Side-chain swaps in a minibinder against cytosolic 5′-deoxynucleotidase

The surface at issue on the target, 5′-nucleotidase, deoxy, cytosolic type C, was a stretch of helices and neighbouring loops that mixed nonpolar, acidic and basic side chains. The binder was a helical miniprotein of 68 residues.

Target sequence: MTRDHRKILYIDLDNTMVDFGHRIEGLDPVVVDKYRGRMDEAPGIFALMRSMPGAIEAFTELSALFDTYLLSTAPWRNPSGWQHKVEWVHEHLGGEEDSPAYKRLILTHHKDLNRGDFLVDDRPNNGAERFEGEWIHFGSDRFPDWAAVLNYLRERA

Starting binder: MPALSPDEELALLSIEPGSLDPEARRAYRRWLQQLVHSDPDVEFTPEDVRILRRALRRHRRARRRARR

Predicted complex (target, then binder):
Amino acid sequence: MTRDHRKILYIDLDNTMVDFGHRIEGLDPVVVDKYRGRMDEAPGIFALMRSMPGAIEAFTELSALFDTYLLSTAPWRNPSGWQHKVEWVHEHLGGEEDSPAYKRLILTHHKDLNRGDFLVDDRPNNGAERFEGEWIHFGSDRFPDWAAVLNYLRERA
Amino acid sequence: MPALSPDEELALLSIEPGSLDPEARRAYRRWLQQLVHSDPDVEFTPEDVRILRRALRRHRRARRRARR
């Protein structure tokens, strides 16, 4: 199937595919206090994060329906976050050529430079607020979880 | 400005946000953004602290009643 026939879908990582809150729950309170208000700057914080409920299954299904990419912002002041985000994708979504995630991770502070039809994202930051397609606000009353997002997107493939 | 205690924050992290009513869920989202990101897109306010404390009290009471 060629890319030209499918709508383009972007999916965020933090608090959309990846459970940042659960990662913090497992931290030493001293570390939480040290990095309060800048947890994304804590070295190693992005390692070993679990997926959000239903996220892996949703990515698999949506990759069959849409030309699907991961669109995430890596922390400017924490290089380990850049590495660990790539590693997370490889481990949970697959790193080989037959994986639906193969070479489909985009790390950027300028999400709006990426033209597409849909963006599933919990925040309107780093250019997401200027995305020209439709923002699906993950975690909102309208889209509280992956079940709600899937129901919406299946009808729009 | 009033802040949640470390014990209150740990308790909040153990709550599934989807189990909260919409007002508490919005306050939870603002709190989590302030905790995690140096560039949050929303302001976390004293009213949000009060909302979250109420949600914690309701959650704790519901858990105790469920154990009976």
């Amino acid at each position: 199937m060629t890319r030209d026939h499918r709508k383009i879908l972007y999916i965020d990582l933090d608090n959309t595919m990846v459970d940042f809150g659960h990662r913090i729950e497992g931290l030493d309170p001293v570390v939480v206090d040290k990095y309060r208000g800048r947890m994304d700057e804590a070295p190693g914080i992005f390692a070993l994060m679990r997926s959000m409920p239903g996220a892996i299954e949703a990515f698999t299904e949506l990759s069959a329906l849409f030309d699907t990419y991961l669109l995430s912002t890596a922390p400017w002041r924490n290089p380990s976050g850049w590495q660990h985000k790539v590693e997370w994708v490889h481990e949970h979504l697959g790193g080989e050529e037959d994986s639906p995630a193969y070479k489909r991770l985009i790390l950027t502070h300028h999400k709006d430079l990426n033209r597409g039809d849909f963006l599933v994202d919990d925040r309107p930051n780093n250019g997401a607020e200027r995305f020209e397609g439709e923002w699906i606000h993950f975690g909102s009353d309208r889209f509280p979880d992956w079940a709600a997002v899937l129901n919406y997107l299946r009808e729009r493939a | 400005m009033p802040a949640l205690s470390p014990d209150e924050e740990l308790a909040l992290l153990s709550i599934e946000p989807g189990s909260l009513d919409p007002e508490a869920r919005r306050a939870y989202r603002r709190w989590l953004q302030q905790l995690v990101h140096s560039d949050p897109d929303v302001e976390f306010t004293p009213e949000d602290v009060r909302i979250l404390r109420r949600a914690l009290r309701r959650h704790r009471r519901a858990r105790r009643r469920a154990r009976r």

All structures and outcomes here were predicted by computer, and none was measured. In each round a script made one or more swaps in the template, meaning the best binder so far. Swaps were carried forward only where stated.

1. The first round tried Q34K+L35Y+P40D, in the binder's second helix and the loop after it. The starting binder could not be placed reliably on the target, so the old residues had no assignable partners. With these swaps, predicted affinity fell. The variant was also unplaced, leaving no contacts to explain the decline.

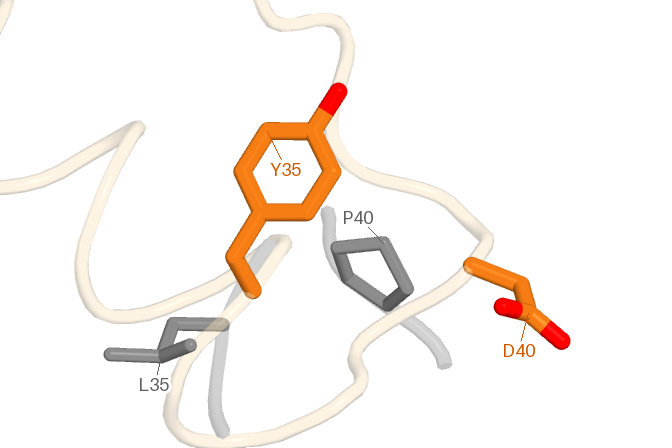
Binder swaps L35Y+P40D, with the old binder laid onto the new pose, old side chains gray and new ones orange; target residues, blue in other close-ups, were too distant to draw. Here and below, any dashes link polar atoms that lie close in one sampled model; the text follows the consensus of the predictions, so the two can differ.

2. E9D+R26Q+L35F altered the first and second helices, again at residues without known partners. As modelled, it was a loss for binding. No dependable pose emerged, and the cause remained unclear.

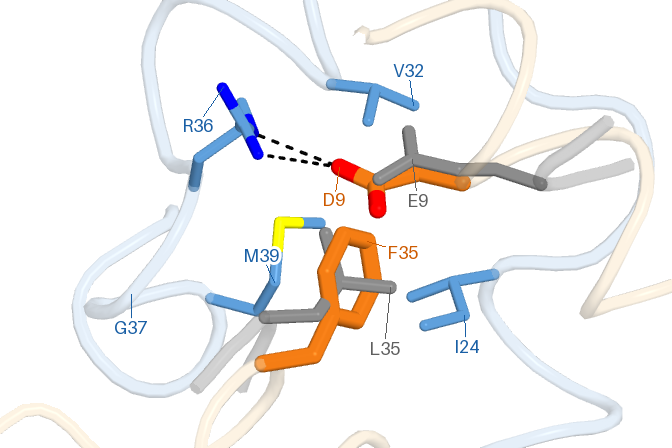
Binder swaps E9D+L35F, with target I24, V32, R36, G37 and M39.

3. L32F+H37Y+S38G changed the end of the second helix and the adjoining loop, where contacts were likewise undefined. Given these swaps, the binder was expected to bind better, and it became the template. It now had a definite pose: F32 rested against target N15, F20, G21 and I24, Y37 lay against target R123, and G38 made a backbone hydrogen bond with target G37. The rings may have supplied broad packing surfaces while glycine let the backbones meet, but no swap could be credited alone.

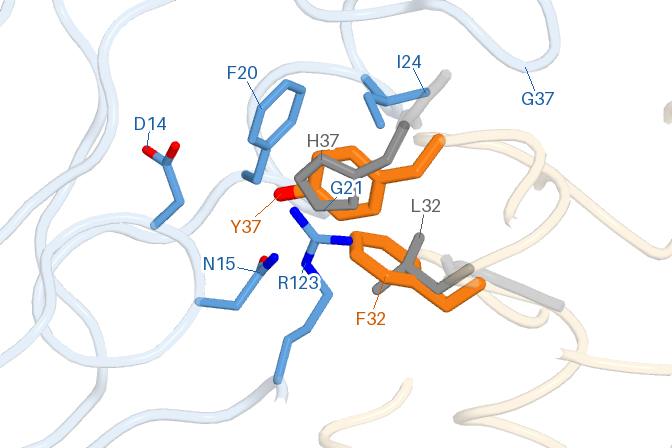
Binder swaps L32F+H37Y, with target N15, F20, G21, I24 and R123.

4. E9H+F32H replaced a glutamate salt-bridged to target R36 and the ring lying against target F20 and I24. Judged against the template, it conferred greatly diminished predicted binding, and the pose became uncertain. A mostly neutral histidine would replace an acid poorly, and its polar ring would suit a nonpolar patch less than phenylalanine. Either could have been responsible.

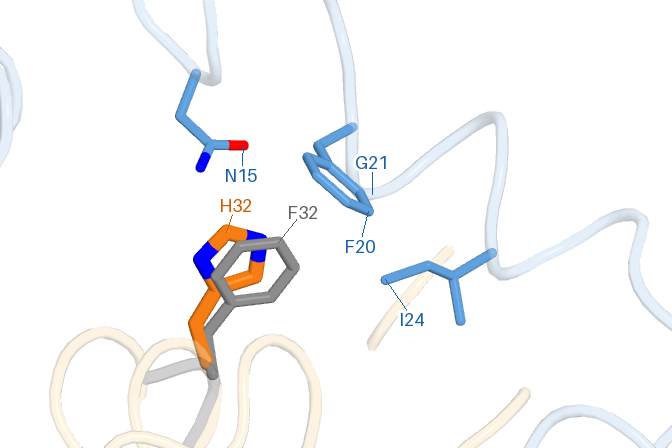
Binder swap F32H, laid onto the earlier pose, with target N15, F20, G21 and I24.

5. Y37F removed only the hydroxyl from the ring beside target R123. The computed result was a large loss of binding, with no reliable placement. A ring alone was apparently insufficient, which suggested a polar role for the hydroxyl.

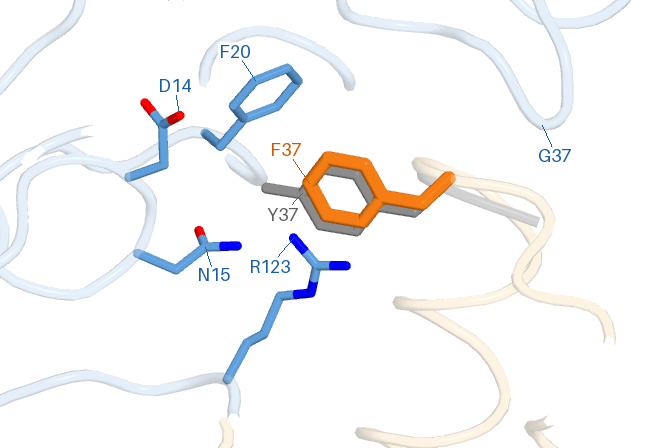
Binder swap Y37F, with target D14, N15, F20, G37 and R123.

6. L13N+P22Y replaced a first-helix leucine nestled against target G21, I24 and E25, and a second-helix proline that grazed target D141. Per the model, it probably impaired recognition severely. The binder had no settled position. A polar amide beside target I24 was a plausible cause, although the bulky new tyrosine could have contributed.

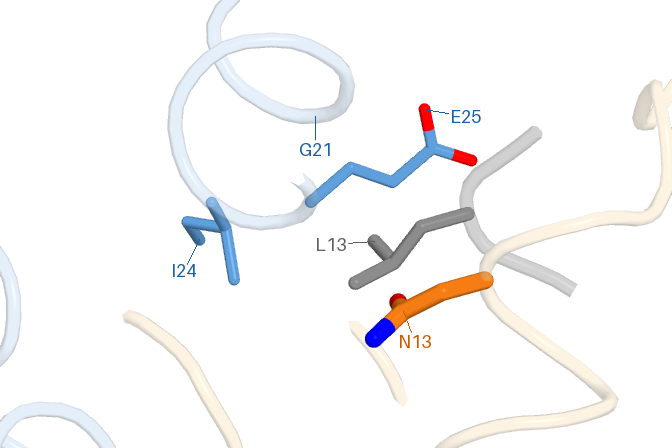
Binder swap L13N, with target G21, I24 and E25.

7. In L35S+D39E, the old leucine leaned on target R36 and bonded through its backbone to target G37, while the loop aspartate brushed target R123 and N125. Through these swaps, predicted affinity fell steeply, and no trustworthy pose remained. Serine offers little packing surface and favors helices less than leucine, so it may have loosened the backbone pairing.

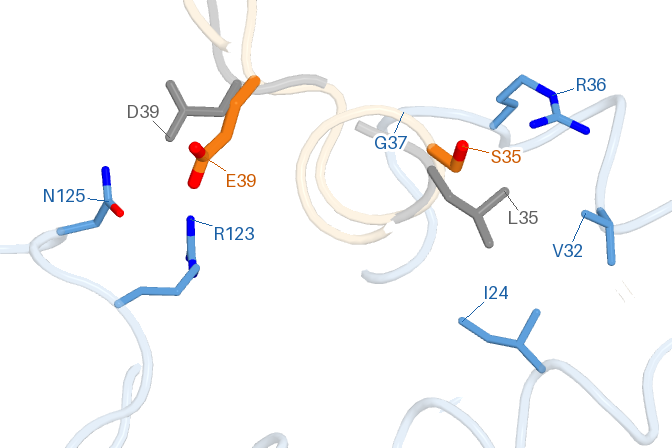
Binder swaps L35S+D39E, laid onto the earlier pose, with target R36, G37, R123 and N125.

8. E16Q neutralized a loop glutamate that touched target P53 and sat near the similarly charged target D19. The prediction was a gain for binding, and the swap joined the template. Q16 kept the proline contact and hydrogen-bonded to target D19. An amide of nearly the same shape had probably turned repulsion into attraction.

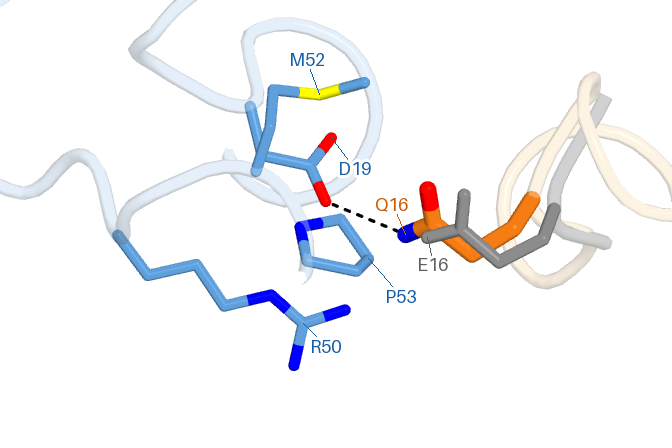
Binder swap E16Q, with target D19, R50, M52 and P53.

9. Y37M put a flexible, nonpolar chain in place of the tyrosine against target R123. Given this swap, the binder was expected to bind far worse, and it could no longer be placed with confidence. As with phenylalanine, nonpolar bulk seemed no substitute for a ring bearing a hydroxyl.

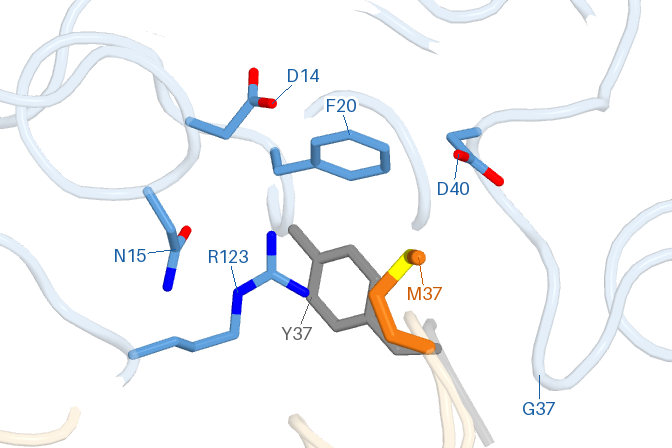
Binder swap Y37M, with target D14, N15, F20 and R123.

10. F32L+D39P exchanged the ring covering target N15, F20, G21 and I24, and the aspartate skimming target R123 and N125. Relative to the template, it conferred diminished predicted binding. L32 made only glancing contacts and missed target F20, P39 found no lasting partner, and binder L35 settled against target I24. Leucine probably filled the site less fully, though proline may also have constrained the loop.

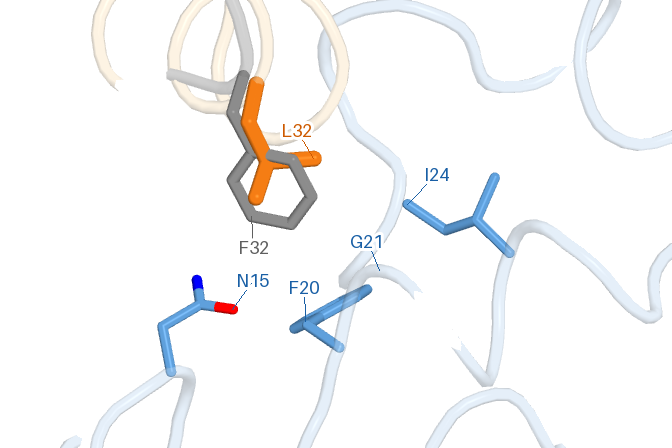
Binder swap F32L, with target N15, F20, G21 and I24.

11. L35Y+Y37F+G38P altered the residues touching target R36 and R123 and pairing with the backbone of target G37. The modelled result was a large loss of binding, without a credible pose. Y37F had been damaging alone and might have sufficed. Proline, which lacks both a backbone NH and glycine's flexibility, could have added to the harm.

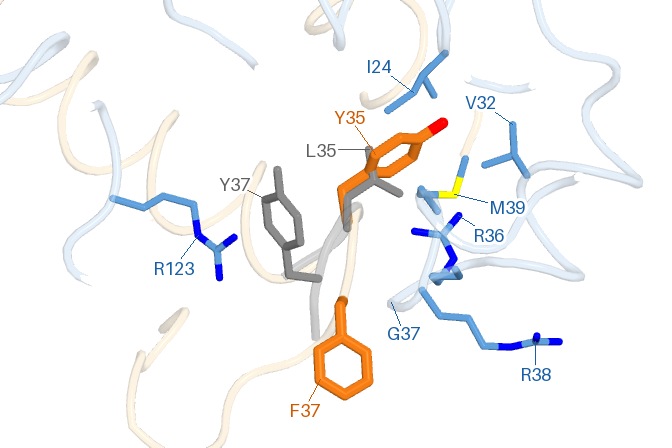
Binder swaps L35Y+Y37F, laid onto the earlier pose, with target I24, R36, G37 and R123.

12. L13T+V36Y replaced the leucine against target G21, I24 and E25, and a second-helix valine that touched target F20 and M39 and made backbone hydrogen bonds with target R38 and M39. According to the model, recognition probably suffered greatly, and the pose was unresolved. Tyrosine may have been too large for the valine's niche, or threonine too short and polar for the leucine's.

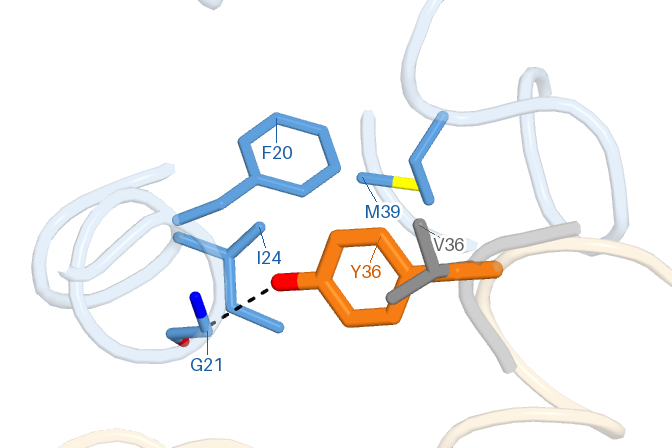
Binder swap V36Y, with target F20, G21, I24 and M39.

13. E9D+Q34N+Y37E shortened both the salt-bridge partner of target R36 and a glutamine just reaching target G37, and replaced the tyrosine on target R123. With the binder so modified, computed affinity dropped sharply. No firm pose supported a salt bridge from E37 to that arginine. Loss of the tyrosine was a likely cause, though it was not isolated here.

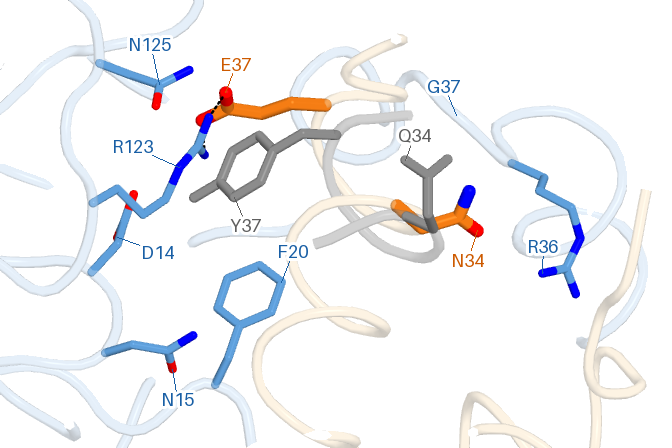
Binder swaps Q34N+Y37E, with target D14, N15, R36, G37 and R123.

14. M1S+E9M changed the binder's first residue, which had no persistent contact, and the glutamate paired with target R36. As modelled, this was a loss for binding. S1 remained free, while M9 lay against target V32. The new nonpolar contact apparently did not repay the missing salt bridge.

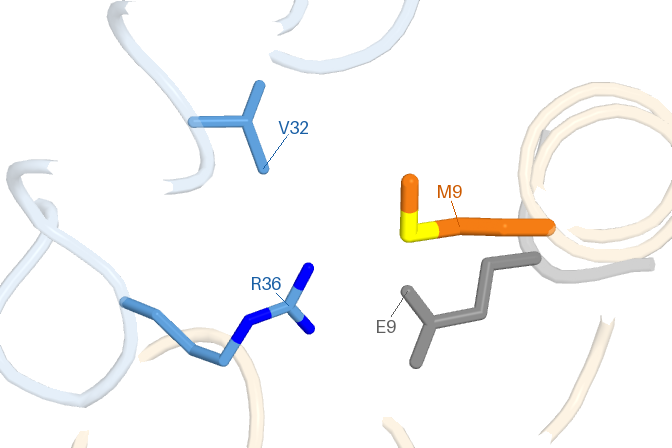
Binder swap E9M, with target V32 and R36.

15. L10H replaced a first-helix leucine resting on target E25. Given histidine, the binder was expected to bind better, and the swap was kept. H10 preserved the contact and added a hydrogen bond to the backbone of target E25. A side chain able both to pack and to bond probably suited this polar spot better.

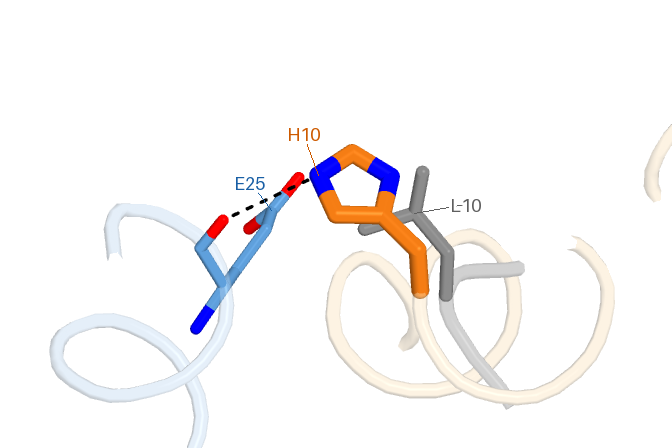
Binder swap L10H, with target E25.

16. R26F removed a second-helix arginine salt-bridged to target D141. Judged against the template, it conferred weaker predicted binding. F26 and binder P22 both pressed against that aspartate, but nonpolar contact was presumably a poor exchange for a complementary charge.

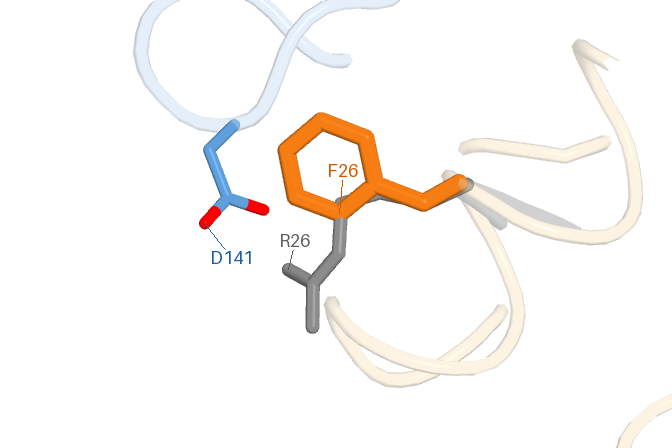
Binder swap R26F, with target D141.

17. D21E+R29N changed a loop aspartate with no regular partner and a second-helix arginine that lay on target G139 and hydrogen-bonded to the backbone of target F138. The computed result was an improvement in binding, and both swaps entered the template. E21 stayed unengaged, while N29 bonded to the backbone of target G139. The shorter amide may have met this loop at less cost in flexibility, but the swaps were never tested separately.

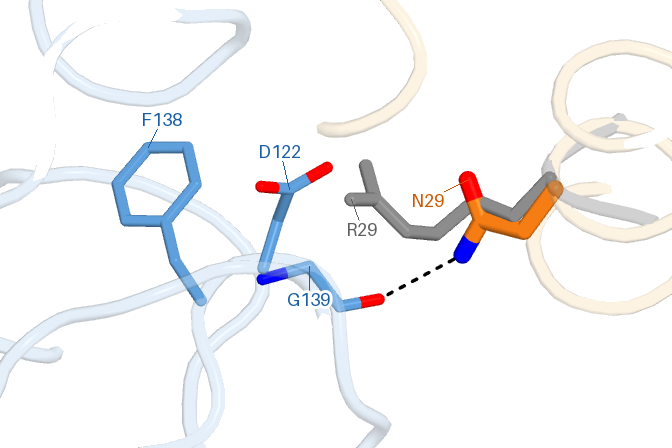
Binder swap R29N, with target D122, F138 and G139.

18. R25Y replaced a second-helix arginine that formed a salt bridge with target D141 and touched target P144. Per the model, it probably impaired recognition severely. Y25 lay against target G139 and P144 and hydrogen-bonded to their backbones, but the salt bridge was gone, as was the bond from binder Q16 to target D19. Charge pairing seemed to matter more than the new bonds, perhaps by keeping the binder aligned.

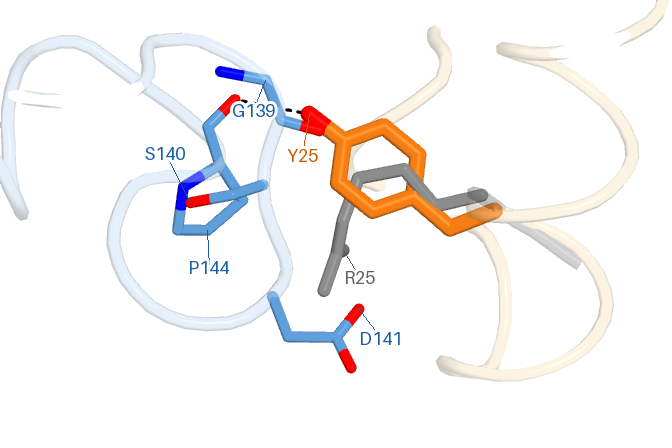
Binder swap R25Y, with target G139, S140, D141 and P144.

19. A11D+L13A altered a first-helix alanine without a stable contact and the leucine against target G21, I24 and E25. Through these swaps, predicted affinity fell. A13 still touched target I24 and E25, which also gained contacts from binder L35 and S14, respectively. However, binder A13 and F32 both missed target G21, and binder Y37 lost a hydrogen bond that the template made to target N15. The smaller side chain may have let the binder shift, though the added acid could also have mattered.

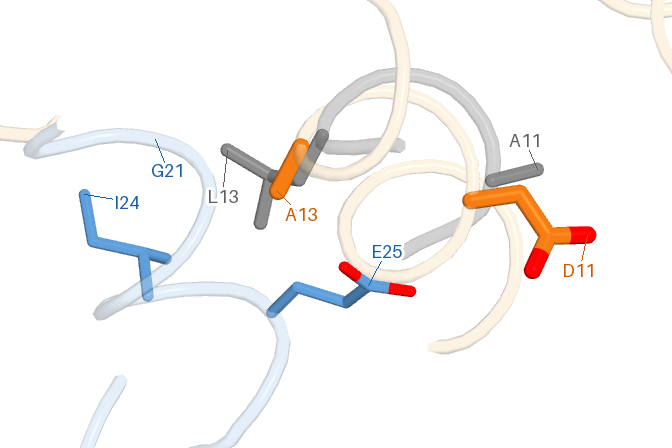
Binder swaps A11D+L13A, with target G21, I24 and E25.

The best design overall was the template from round 17, carrying L10H+E16Q+D21E+R29N+L32F+H37Y+S38G. It had a confidently modelled interface and was predicted to bind far better than the starting binder.

Final binder: MPALSPDEEHALLSIQPGSLEPEARRAYNRWFQQLVYGDPDVEFTPEDVRILRRALRRHRRARRRARR

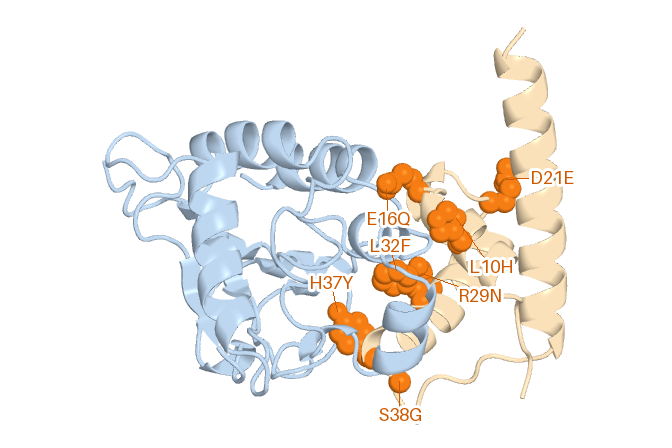
The whole final complex, with the target pale blue, the binder pale orange and the side chains that differ from the start as orange spheres.

The predictions favored a closely fitted nonpolar centre over target F20, G21, I24 and M39, made of phenylalanine at binder position 32, leucine at 13 and valine at 36. Beside it, binder L35, V36 and G38 paired their backbones with target G37 through M39. These preferences came from combined swaps and were less certain than the preference for tyrosine at binder position 37, where it met target R123 and N15 and neither phenylalanine nor methionine could replace it.

Around that centre, the predictions favored complementary charges: glutamate at binder position 9 for target R36, and arginines at binder positions 25 and 26 for target D141. They also favored hydrogen bonds from binder Q16 to target D19, from binder H10 to the backbone of target E25 and, more tentatively, from binder N29 to the backbone of target G139. They argued against placing an acid beside target D19, making the central side chains smaller or more polar, crowding binder position 36, or trading a salt bridge for extra packing.